Editing a minibinder against an archaeal DUF5655 protein

The binder covers a strand-built face of an archaeal DUF5655 domain-containing protein, along with the surrounding loops and the start of the chain. This surface mixes aromatic, polar and charged side chains. All structures and outcomes here come from computation, and none has been measured.

Target: MEWVKNPTLLPLWDRLRVIAKEHEGALDLLRDDPGYYKLVRKRSGSQFDPFLAICIQRQHVSLYLTPLYRHPHLTSEMPAVLRTHKTGKCTLRFFAEDDAAIEHVGALLQNSLMAWVEAGLIR

Starting binder: SEIEEEFEKLSAEELIAEIRRLIREFLRAKARGDKRRAFRVLKAIVAGLKVLVRGGFEKEAGDLAYELQWLDDDDMVTEYVWFLLAPDN

Computed backbone of the complex, before any changes:
């Protein structure tokens, strides 16, 4: 399948992907194709245990972050500039590579990993 | 659920075919802007995926779910499918 639905979003997608790769040591890389990046729980071998995915959509890049659903403090503790990007239970949307909110994504991912460590889902 | 019980009566091939029919119905409902029907059909698709996984066909269910996620222009499918298939995460 062609996941580069909008080629102008590739630089934004790659910037978010590079941030996520800094945190992938505790997880398993399931997919890393142009426009589709996915990390799953380590040793699950299952695409049904996602930690995150970063996907190019037609007009935005979506960061799907599963820990947001069960760990509401992740939402309440993130900076307001980033929180306004949350459009669903697990989804943040990004539109521009020069968005100042992106500087806070690394900390969000680190805090999300810690939530899973504390919940016993990873080590 | 009653729909999962009905799906459990199908062979894997029959269930995969039914899920593909439901995907087409989902796309038609989305194209019409019929969000209520799209959501109901999506619930049925997820029920079928769950039965397929329980039957030992996780790869096939994964391939169908991946296709569905590719179709998801408004993020609806990814959030709903992931939550329903892995509710403990």
């Amino acid at each position: 399948m062609e996941w580069v639905k909008n080629p102008t979003l590739l630089p934004l997608w790659d910037r978010l992907r590079v941030i996520a790769k800094e945190h992938e040591g505790a997880l398993d890389l399931l997919r890393d194709d142009p426009g589709y990046y996915k990390l799953v729980r380590k040793r699950s071998g299952s695409q049904f245990d996602p930690f995150l995915a970063i996907c190019i959509q037609r007009q935005h890049v979506s960061l799907y972050l599963t820990p947001l659903y069960r760990h509401p403090h992740l939402t309440s503790e993130m900076p307001a500039v980033l929180r306004t990007h949350k459009t669903g239970k697990c989804t943040l949307r990004f539109f521009a590579e020069d968005d100042a909110a992106i500087e806070h994504v690394g900390a969000l991912l680190q805090n999300s990993l810690m939530a899973w460590v504390e919940a016993g889902l990873i080590r | 659920s009653e729909i999962e019980e009905e799906f459990e009566k199908l062979s894997a091939e029959e269930l995969i075919a039914e899920i593909r029919r439901l995907i087409r119905e989902f796309l038609r409902a989305k194209a019409r802007g019929d969000k209520r029907r799209a959501f109901r059909v999506l619930k049925a698709i997820v029920a079928g995926l769950k039965v397929l996984v329980r039957g030992g066909f996780e790869k096939e269910a994964g391939d169908l779910a991946y296709e569905l996620q590719w179709l998801d222009d408004d993020d609806m499918v990814t959030e709903y499918v992931w939550f329903l298939l892995a509710p403990d995460n």

Each design makes one binder edit and is compared with the parent sequence, the best so far.

1. Q: Glu67, in the binder's fourth helix, rests against target Met1. What does reversing its charge with Glu67Lys do? A: Predicted binding is greatly improved, and this becomes the parent sequence. Lys67 has no steady target contact, so the cause is unclear, although binder Phe83 gains contact with target Leu52.

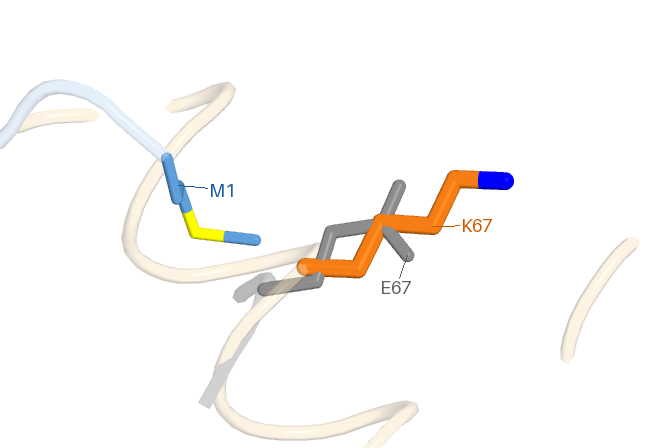
Glu67Lys near target Met1, with the old side chain gray, the new one orange and target residues blue. Throughout, dashed lines are the polar contacts of just the one model drawn; the text follows the consensus of the predictions, so the two can differ.

2. Q: Phe83, in the fifth helix, nestles among target Pro50, Leu52, Ala53, Tyr64, Thr66 and Cys90. Can Phe83Leu fill the same role? A: It scores below the parent sequence. Leucine touches target Tyr69 and Lys89 instead, suggesting that hydrophobicity alone does not secure this pocket.

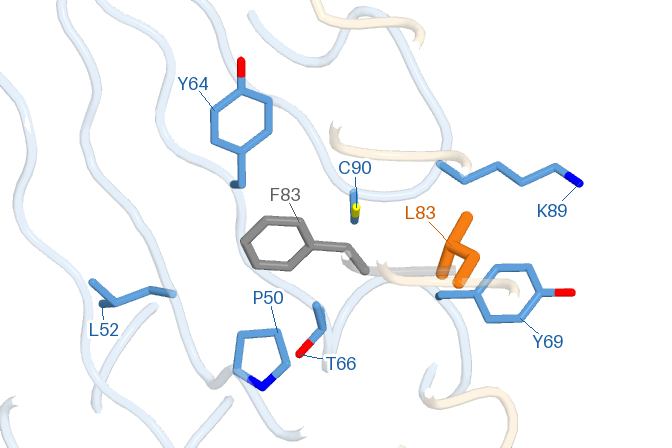
Phe83Leu with target Pro50, Leu52, Tyr64, Thr66, Tyr69, Lys89 and Cys90.

3. Q: Gly62, in the fourth helix, only grazes target Gln47 and Phe48. What comes of adding a side chain with Gly62Leu? A: Predicted binding is reduced. Leucine packs against both residues, but binder Leu84 loses target Lys89. The added bulk may disturb how the binder sits.

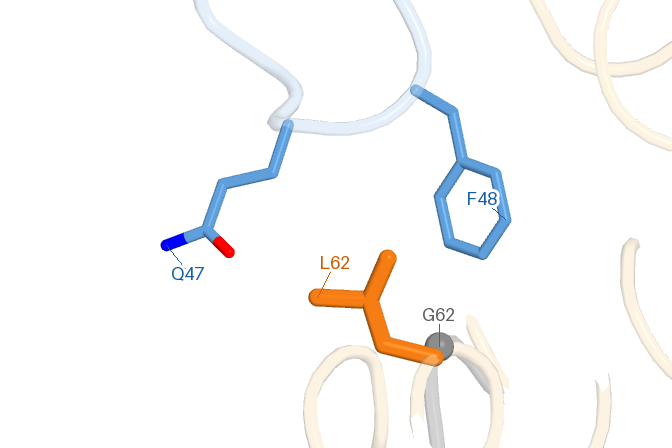
Gly62Leu beside target Gln47 and Phe48.

4. Q: Binder Gln69, in the same helix, lies against target Trp3 and Tyr36 and hydrogen-bonds to the latter. How does Gln69Met fare? A: It is a much poorer predicted binder. Methionine keeps the packing, and its backbone bonds to target Lys5, but the Tyr36 hydrogen bond disappears. That polar link probably matters.

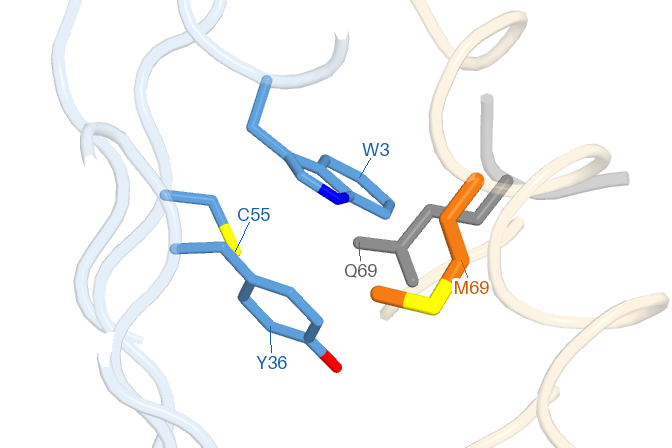
Gln69Met with target Trp3, Tyr36 and Cys55.

5. Q: What if Gln69Trp puts a large ring in place of that glutamine, next to target Trp3 and Tyr36? A: The edit is computed to be unfavorable. The binder shifts, and tryptophan meets target Trp3 and Lys5 while leaving Tyr36. Again, the missing hydrogen bond is a plausible cost.

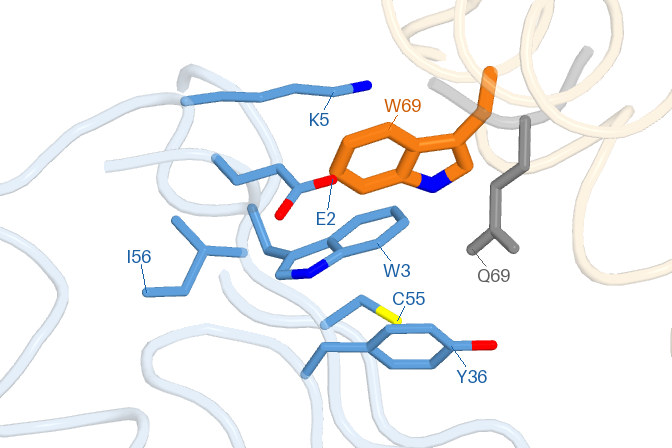
Gln69Trp with target residues including Trp3, Lys5 and Tyr36.

6. Q: Phe83Trp enlarges the ring in the pocket around target Leu52 and Tyr64. How does the design respond? A: Predicted binding falls. Tryptophan touches only target Tyr69, so it may be too large for the space phenylalanine occupies.

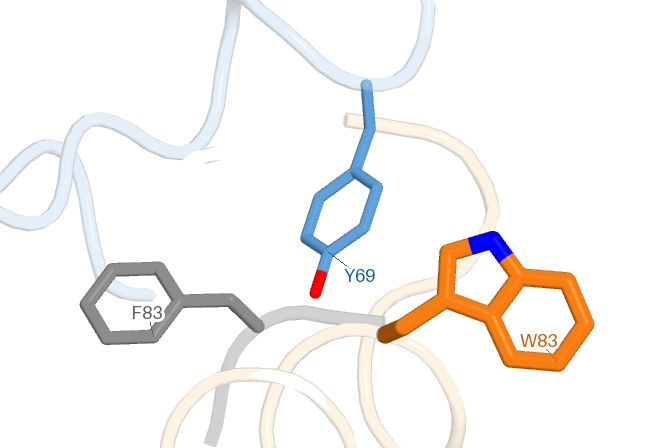
Phe83Trp near target Tyr69, with the old binder laid onto the new pose.

7. Q: Glu79, in the fifth helix, hydrogen-bonds to target Thr91 and to the backbone from Lys89 through Thr91. What follows from shortening it with Glu79Asp? A: The design scores below the parent sequence. Aspartate keeps those bonds, but binder Phe83 loses target Pro50 and Leu52. The shorter reach may pull the helix out of position.

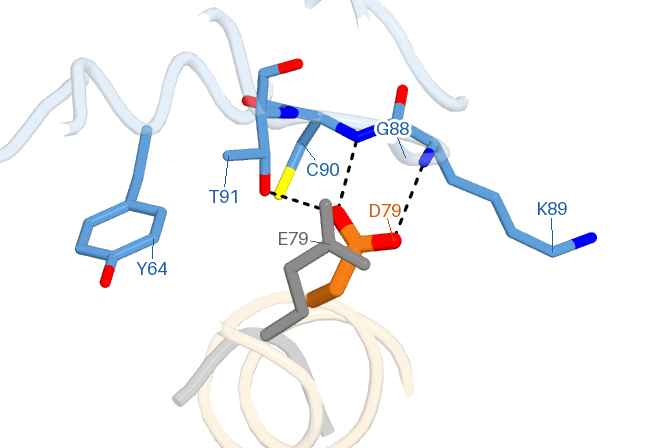
Glu79Asp with target Tyr64 and the stretch from Gly88 to Thr91.

8. Q: Asp75, also in the fifth helix, hydrogen-bonds to target Gln57, His60, Ser62 and Tyr64 and forms a salt bridge with Arg93. What does the longer acid of Asp75Glu do? A: It is predicted to diminish binding sharply. The complex can no longer be modelled with confidence, so new contacts are unknown. This polar network probably needs aspartate's exact length.

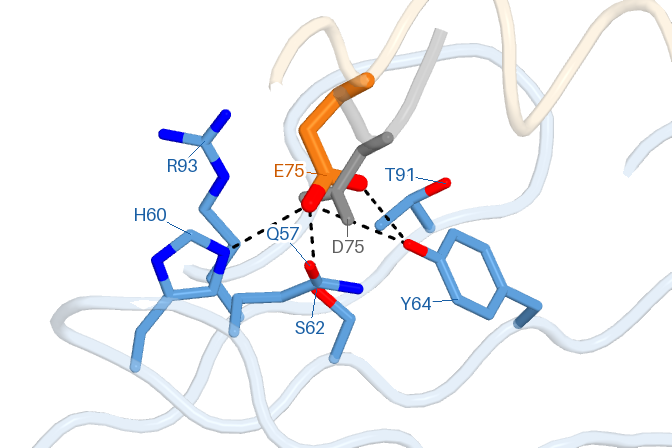
Asp75Glu with target Gln57, His60, Ser62, Tyr64, Thr91 and Arg93.

9. Q: Further along that helix, Trp82 leans on target Gln47 and Phe48. How does the smaller aromatic of Trp82Tyr compare? A: It scores far below the parent sequence. Tyrosine retains only Phe48, suggesting that tryptophan's broader face is needed to cover this loop.

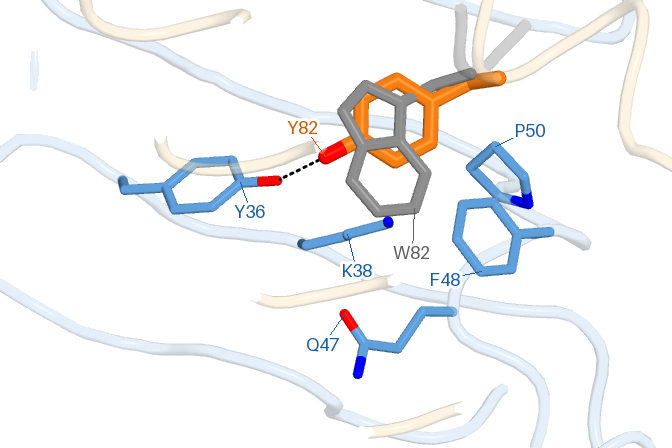
Trp82Tyr with target Tyr36, Lys38, Gln47, Phe48 and Pro50.

10. Q: Glu58, in the fourth helix, touches target Phe48 and hydrogen-bonds to Ser46 and the Gln47 backbone. What is the effect of Glu58Lys? A: Predicted binding is greatly reduced. Lysine merely brushes Ser46 and Phe48. Its amine cannot accept hydrogen bonds as a carboxylate does, which likely loosens the hold on this loop.

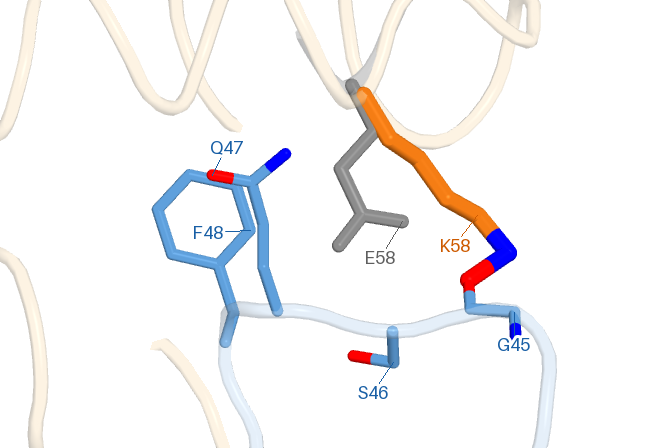
Glu58Lys beside target Gly45, Ser46, Gln47 and Phe48.

11. Q: Glu79Pro places a rigid ring where glutamate bonds to target Lys89, Cys90 and Thr91. What happens? A: The result is a much poorer predicted binder. Proline packs against target Tyr64 and Cys90 but makes none of those bonds, and it may also strain the helix.

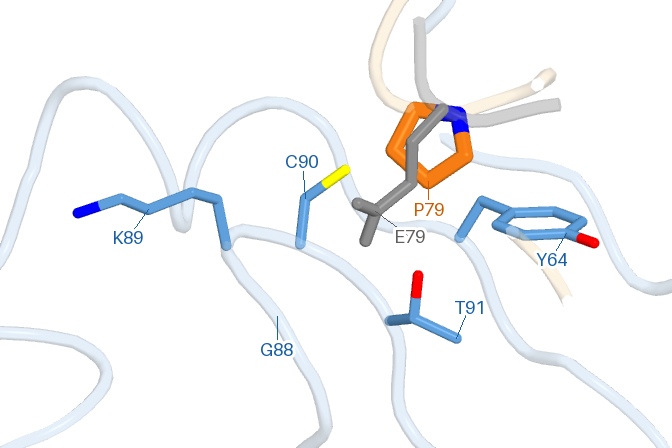
Glu79Pro with target Tyr64, Gly88, Lys89, Cys90 and Thr91.

12. Q: Asp88, in the binder's tail, makes only glancing contact with target Leu121. Where does Asp88Ala lead? A: It is predicted to boost binding and joins Glu67Lys in the parent sequence. Alanine packs against target Trp116, while binder Asn89 gains contact with target Tyr69 and Arg70. Removing the charge probably lets the tail settle beside a hydrophobic patch.

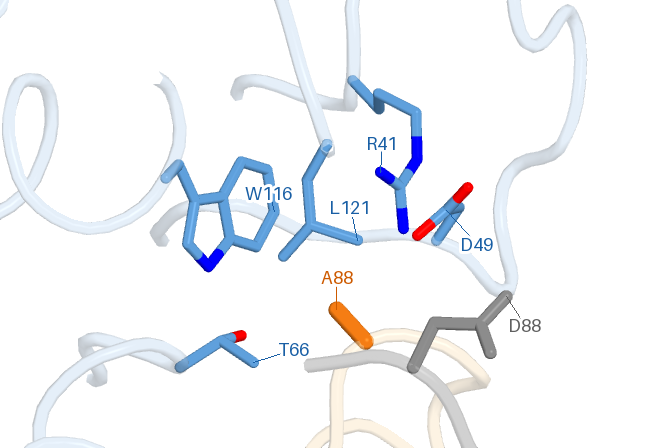
Asp88Ala with target Arg41, Asp49, Thr66, Trp116 and Leu121.

13. Q: Ser1, at the binder's other end, has no lasting contact with the target. Does Ser1Asn make a difference? A: It scores far below the parent sequence. Asparagine has no lasting contact either, so the interface offers no explanation.

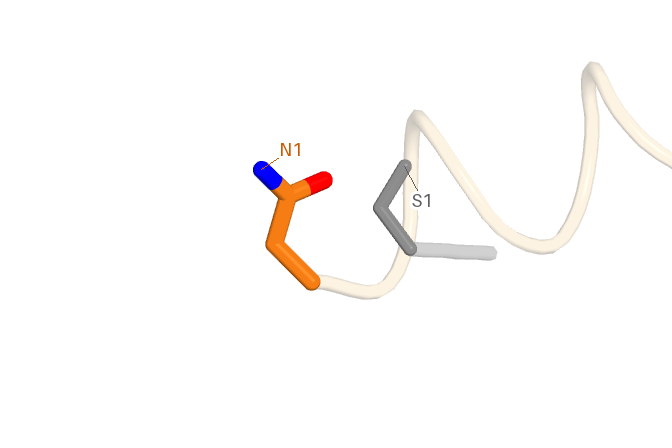
Ser1Asn, with no target residue close enough to draw.

14. Q: How does the small, branched side chain of Phe83Val suit the pocket that phenylalanine fills between target Pro50, Tyr64 and Cys90? A: The edit is computed to be strongly unfavorable. Valine touches only target Tyr69. Leucine and tryptophan also lose the pocket, which suggests it favors phenylalanine's size and shape.

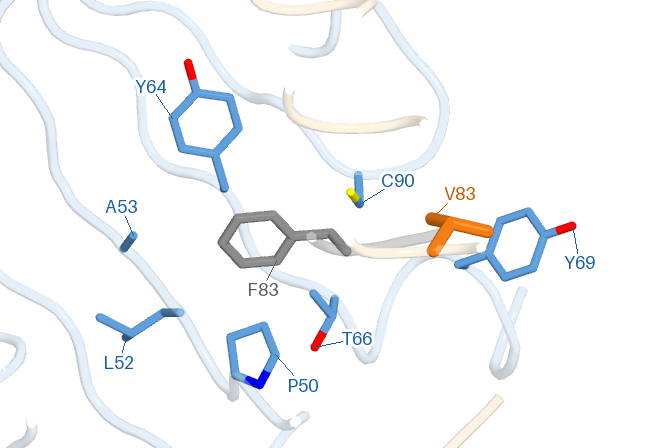
Phe83Val with target residues including Pro50, Leu52, Tyr64, Tyr69 and Cys90.

15. Q: Binder Tyr66, in the fourth helix, contacts target Met1, Trp3, Arg31 and Tyr36 and hydrogen-bonds to Lys38. What does removing its hydroxyl with Tyr66Phe do? A: Predicted binding drops steeply. The ring keeps most of its neighbors but loses Met1 and the Lys38 bond, so the hydroxyl probably helps anchor it.

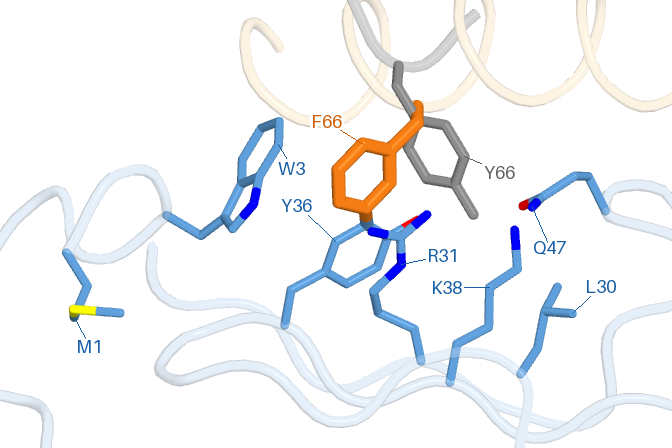
Tyr66Phe with target residues including Met1, Trp3, Arg31, Tyr36 and Lys38.

16. Q: Glu79Ala swaps the acid that bonds to target Lys89, Cys90 and Thr91 for a small, helix-friendly residue. How does it score? A: Far below the parent sequence. Alanine has no steady target contact, and the binder shifts. Both alanine and proline give up the hydrogen bonds and cost more than aspartate, suggesting that the carboxylate matters most and its reach next.

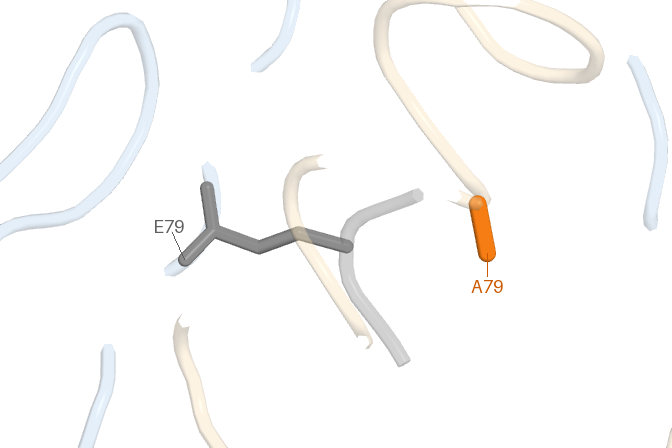
Glu79Ala, with the old binder laid onto the new pose and no target residue close enough to draw.

The best design carries Glu67Lys and Asp88Ala. It is a far better predicted binder than the start, and its interface is modelled with confidence.

Final binder: SEIEEEFEKLSAEELIAEIRRLIREFLRAKARGDKRRAFRVLKAIVAGLKVLVRGGFEKEAGDLAYKLQWLDDDDMVTEYVWFLLAPAN

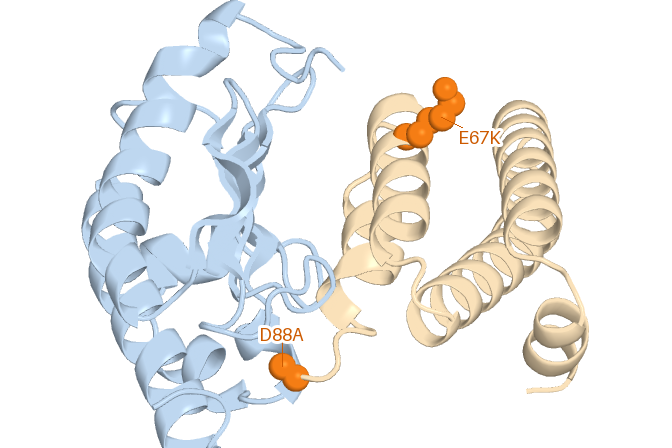
The final complex, with the target pale blue, the binder pale orange and the edited side chains as orange spheres.

The predictions favor a binder with closely fitted acids: Asp75 in the polar network around target His60 and Arg93, Glu79 against the target backbone near Cys90, and Glu58 at the target's Ser46 loop. They also favor binder Phe83 in the pocket by target Leu52, and binder Trp82 over target Gln47 and Phe48. Near target Trp3, binder Tyr66 and Gln69 appear to need their polar groups as well as their packing.

At the edges, the models prefer alanine at binder position 88, beside target Trp116. They also prefer lysine at 67, which touches target Met1 in the final model, and serine at 1, both for unclear reasons. They argue against adding bulk at binder Gly62, resizing the fitted acids or aromatics, and trading hydrogen bonds for hydrophobic contact alone.